The target is a DUF1330 domain-containing protein from Pseudomonadota.

Target sequence: MSAFLIANVEVTNPEQYKQYQEFSSIAMKTHNVKVLVRGGETVTLEGNAPLRTVVMEFDTLEQAQAFHDSEEYRRARQAREGAANMTMYVVQGL

Starting minibinder sequence: DSREERKREKWRLRDKADKALNEEESAYEEVLYELRKLRRLIAKNKGNPKARAKYEKKYRKYKRKTAEELSRLKKALEKARKEFEEAVR

All structures and binding effects are predicted rather than measured, and may be mistaken.

## Variant 1

Against the starting design, the first incumbent, mutating binder Asp18 to Gly, Arg81 to Ile and Phe84 to Gln is predicted to be far worse. The mutations remove side chains that bond to target Ser25, Arg38 and Gly39 and rest against Val35. No reliable pose emerges, and the individual effects cannot be separated.

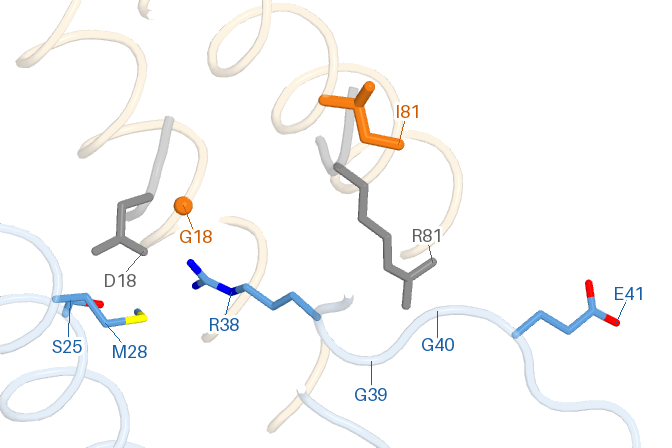
Arg81 to Ile and Asp18 to Gly on the incumbent's pose, with old side chains gray, new ones orange and target residues, including Ser25 and Arg38, blue. Each close-up shows one of several predicted models, with close polar atoms joined by dashes; the description keeps to bonds found in a majority of the models.

## Variant 2

Arg14 to Met, Leu21 to Trp and Arg81 to Leu are expected to leave the binder less tightly bound. Trp21 gains a hydrogen bond to the backbone of target Arg38, but Met14 and Leu81 cannot replace the arginines' bonds to the target backbone, which may outweigh that gain.

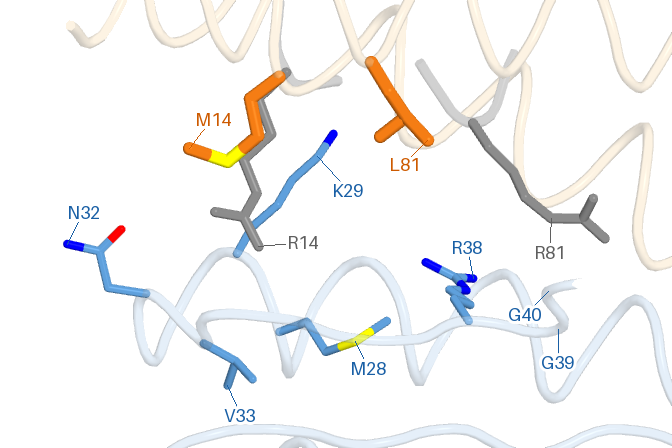
Arg14 to Met and Arg81 to Leu, with target Lys29, Val33 and Arg38.

## Variant 3

What Glu25 to Asp, Glu29 to Asp and Arg40 to Val do to predicted binding is weaken it greatly. The pose is uncertain, but the shorter Asp25 may fail to reach target Arg38 and Arg52, and valine cannot form a salt bridge with target Glu10.

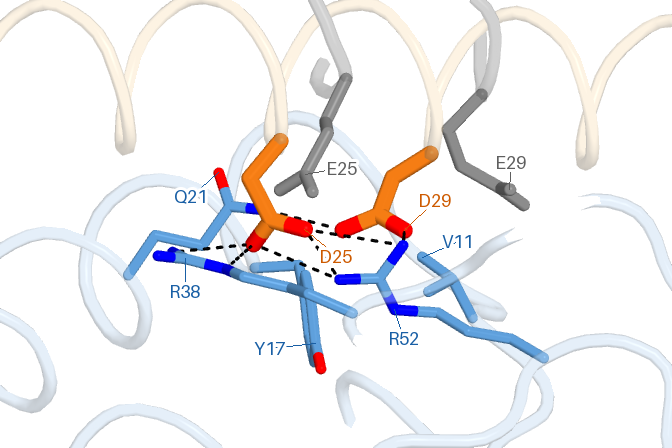
Glu25 to Asp and Glu29 to Asp, with target Val11, Arg38 and Arg52.

## Variant 4

Compared with the incumbent, Ser71 to Lys is predicted to be roughly equivalent and is not retained. Neither side chain steadily engages the target from this position on the second helix.

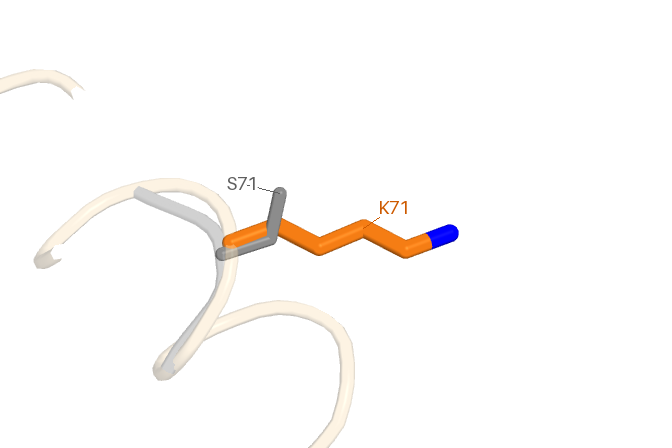
Ser71 to Lys, with no target residue close enough to draw.

## Variant 5

Asp18 to Leu, Leu21 to Ile and Glu25 to Asp are expected to loosen binding considerably. All three original residues meet target Arg38 from the first helix. Disturbing the acids around this positive charge is a plausible cause, though no dependable pose confirms it.

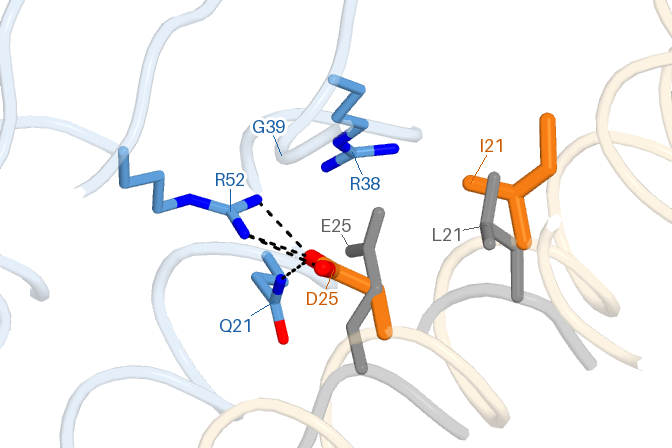
Glu25 to Asp and Leu21 to Ile, with target Gln21, Arg38 and Arg52.

## Variant 6

The computed effect of Arg14 to Tyr, Asp15 to Glu and Arg81 to Ser is weaker binding. In the incumbent, Arg14 and Asp15 lie against target Lys29, while Arg81 bonds to the target backbone. The variant cannot be placed with confidence, so the cause remains open.

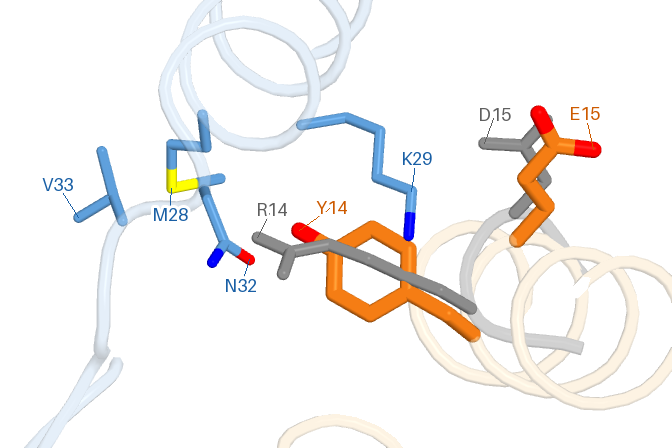
Arg14 to Tyr and Asp15 to Glu, with target Lys29 and Val33.

## Variant 7

Relative to the incumbent, Arg14 to Tyr, Glu68 to Asp and Glu85 to Ala give a predicted improvement, and all are carried forward. Tyr14 still lies against target Lys29, the backbone of binder Asn22 gains a hydrogen bond to target Gln21, and positions 68 and 85 make no lasting contact. Tyrosine appears acceptable at position 14, although no single mutation can take the credit.

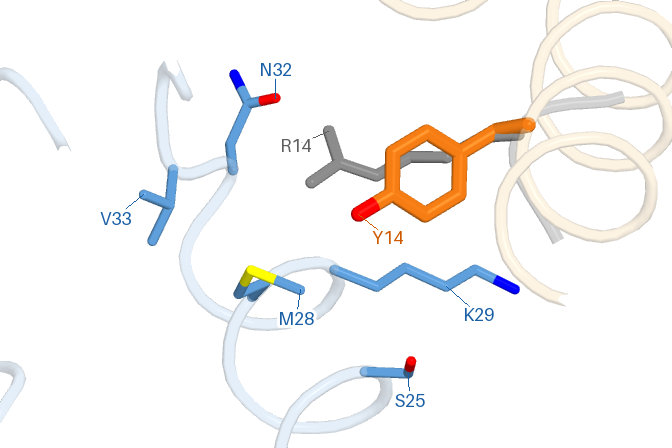
Arg14 to Tyr, with target Met28, Lys29 and Val33.

## Variant 8

Asp18 to Asn, Arg40 to Met and Phe84 to Gly are expected to leave binding much weaker than in the new incumbent. No credible pose is found. Neutralizing the partners of target Arg38 and Glu10 may contribute, as may removing the ring that covers target Val35 and Arg38.

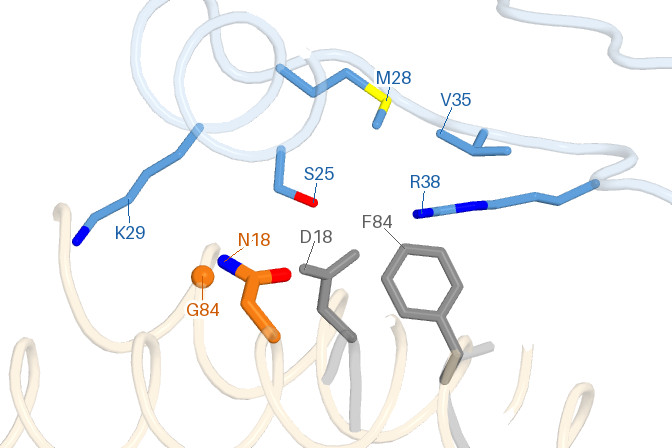
Asp18 to Asn and Phe84 to Gly, with target Ser25, Val35 and Arg38.

## Variant 9

What Leu21 to Pro, Ser26 to Ala and Arg36 to Ser do to modelled binding is weaken it sharply. The pose shifts: Pro21 leaves target Arg38, and Ser36 meets target Thr42 instead of Val11 and Leu51. Proline may also distort the first helix, where neighboring Asn22 loses its contacts with target Gln21 and Ser25.

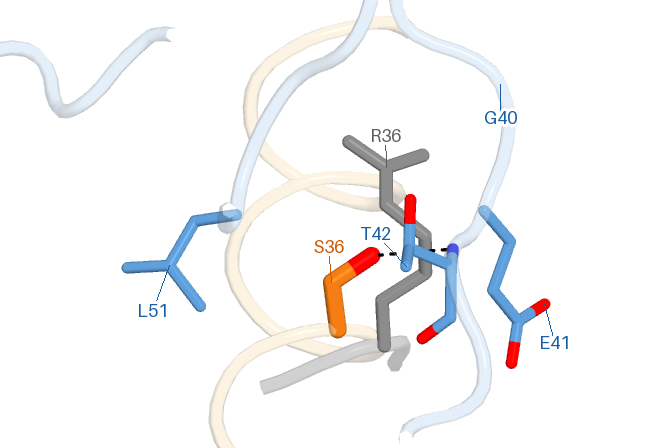
Arg36 to Ser, with the old binder laid onto the new pose beside target Thr42 and Leu51.

## Variant 10

Against the incumbent, Trp11 to Tyr is computed to be about equal and is not adopted. Either ring rests on target Lys29, suggesting that the smaller aromatic suffices.

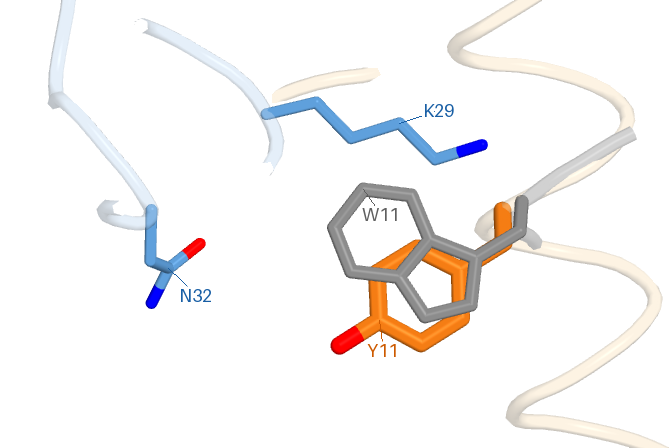
Trp11 to Tyr, with target Lys29 and Asn32.

## Variant 11

Leu21 to Tyr, Glu29 to Lys and Arg40 to Lys are expected to make binding far less tight. The original residues contact target Arg38, Val11 and Glu10, respectively. Lys29 might be repelled by nearby target Arg52, but without a reliable pose this is conjecture.

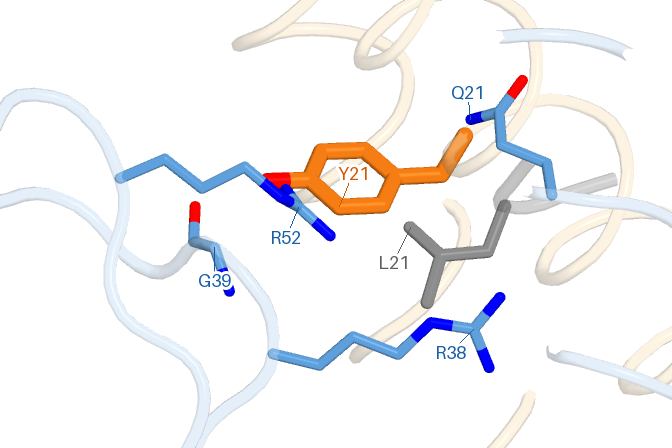
Leu21 to Tyr on the incumbent's pose, with target Arg38 and Arg52.

## Variant 12

The predicted effect of Arg36 to Asn is to weaken binding. Arginine bonds to the backbone of target Val11 and lies along Leu51, whereas asparagine only grazes Leu51. This isolated mutation suggests that position 36 needs enough reach to cover that leucine.

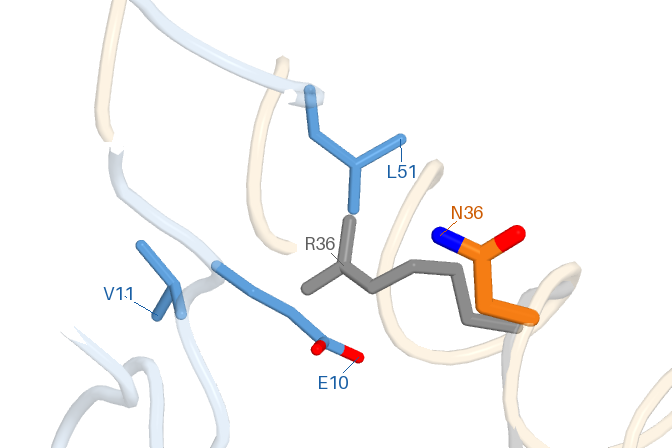
Arg36 to Asn, with target Glu10, Val11 and Leu51.

## Variant 13

Compared with the incumbent, Asp15 to Ile, Glu30 to Asp and Phe84 to Leu are predicted to fare far worse. They remove the acid paired with target Lys29, shorten the one paired with Lys18 and reduce the bulk against Val35. Any could matter, since the pose is unresolved.

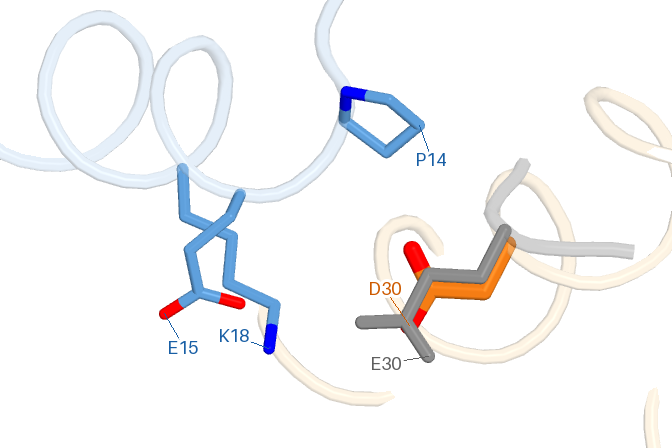
Glu30 to Asp, with target Pro14, Glu15 and Lys18.

## Variant 14

Ala20 to Asn, Glu29 to Ile and Arg81 to Gln are expected to tighten binding, and this variant becomes the incumbent. In a shifted pose, Ile29 touches target Tyr17 and Arg52 as well as Val11, and binder Leu32 reaches target Leu51. Asn20 has no stable partner, Gln81 merely brushes target Val35, and Asp18 loses its salt bridge to target Arg38. Better hydrophobic packing at position 29 is a plausible explanation, although that mutation is not tested alone.

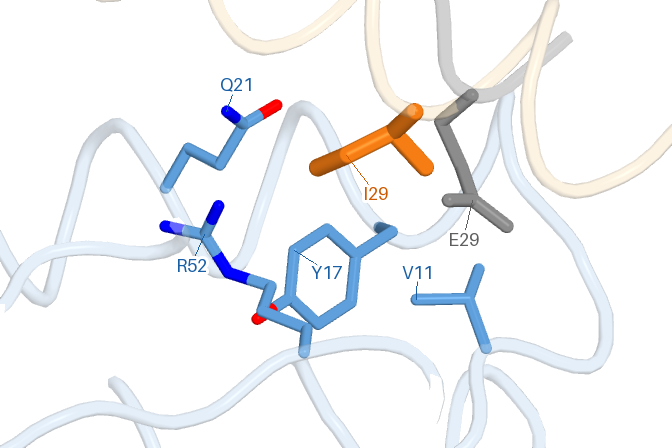
Glu29 to Ile, with target Val11, Tyr17 and Arg52.

## Variant 15

What Arg36 to His does to predicted binding is leave it about as it is, so arginine stays. Histidine gives up the salt bridge to target Glu10 but remains against Leu51. Binder Arg40 now pairs with Glu10, perhaps compensating.

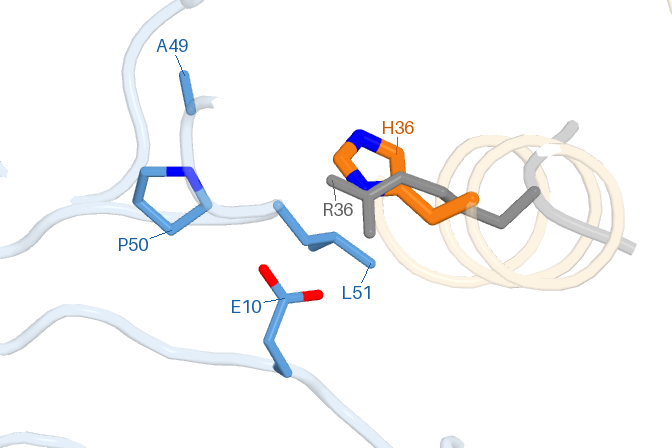
Arg36 to His, with target Glu10 and Leu51.

## Variant 16

Against the incumbent, Asn22 to Gln, Ser26 to Trp and Arg36 to Trp are computed to be far worse. Gln22 keeps the hydrogen bond to target Ser25 but not to Arg38. The tryptophans still meet target Lys18 and Leu51, though position 36 loses its bridge to Glu10. Retained packing alone thus seems insufficient.

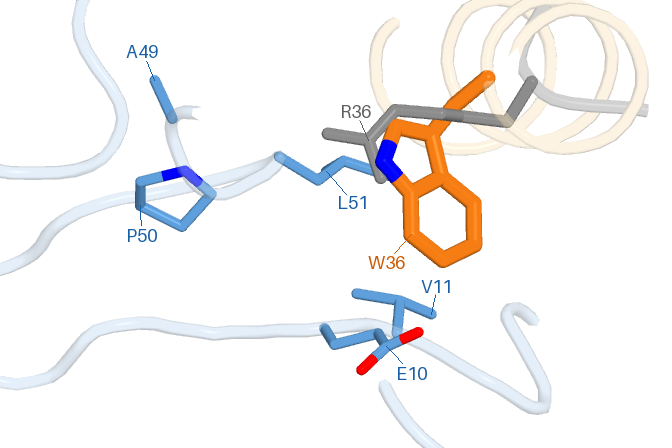
Arg36 to Trp, with target Glu10, Pro50 and Leu51.

## Variant 17

Glu78 to Ala is expected to leave the binder more tightly bound, and is kept. Neither residue contacts the target steadily, so the effect appears indirect and its cause is unclear. Elsewhere, binder Asp18 regains its salt bridge to target Arg38 and binder Ser26 bonds to target Gln21, while some packing is lost.

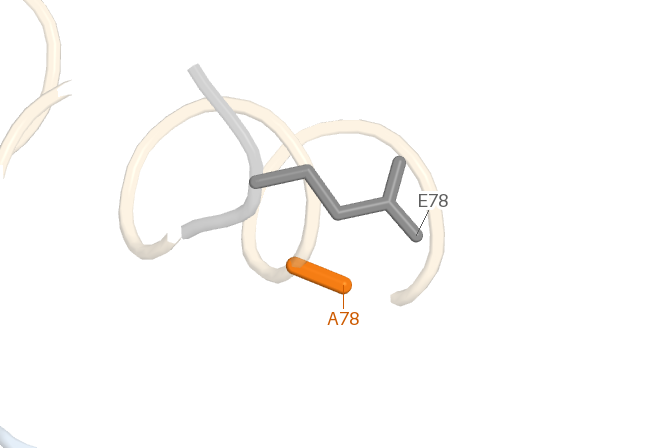
Glu78 to Ala, with the old binder laid onto the new pose and no target residue close enough to draw.

## What the predictions favor

Variant 17 is the best design overall and is predicted to be far better than the start. It carries Arg14 to Tyr, Ala20 to Asn, Glu29 to Ile, Glu68 to Asp, Glu78 to Ala, Arg81 to Gln and Glu85 to Ala.

Final sequence: DSREERKREKWRLYDKADKNLNEEESAYIEVLYELRKLRRLIAKNKGNPKARAKYEKKYRKYKRKTADELSRLKKALAKAQKEFAEAVR

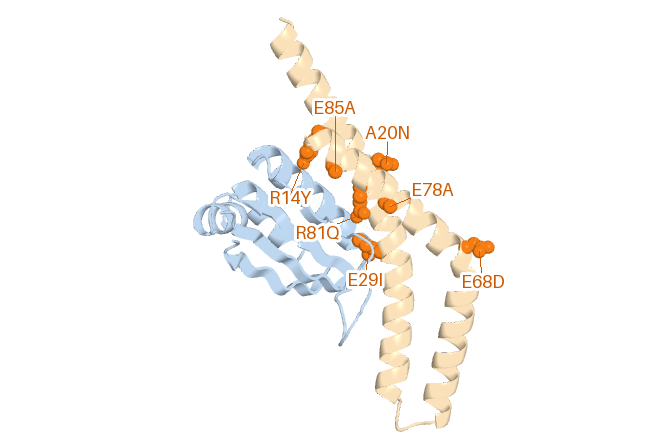
The final complex, with the target pale blue, the binder pale orange and side chains that differ from the start as orange spheres.

The predictions favor an interface carried by the binder's first helix. At its polar center, Asp18, Asn22 and Glu25 engage target Arg38 and, between them, Gln21, Ser25 and Arg52, while binder Leu21 lies against Arg38. At one end, aromatics at positions 11 and 14 and an acid at 15 suit target Lys29. Toward the other, Ile29, Leu32 and Tyr33 supply hydrophobic surface for target Val11, Pro14, Tyr17 and Leu51. Position 36 favors a side chain that reaches Leu51, such as arginine or histidine, with a positive charge at 36 or 40 for target Glu10. On the second helix, alanine is preferred to glutamate at 78, and arginine is dispensable at 81.

The predictions disfavor asparagine at 36 and, on the weaker evidence of combined mutations, removing the acid at 18, shortening Glu25, placing proline in the binding helix, or enlarging positions 22, 26 and 36 together.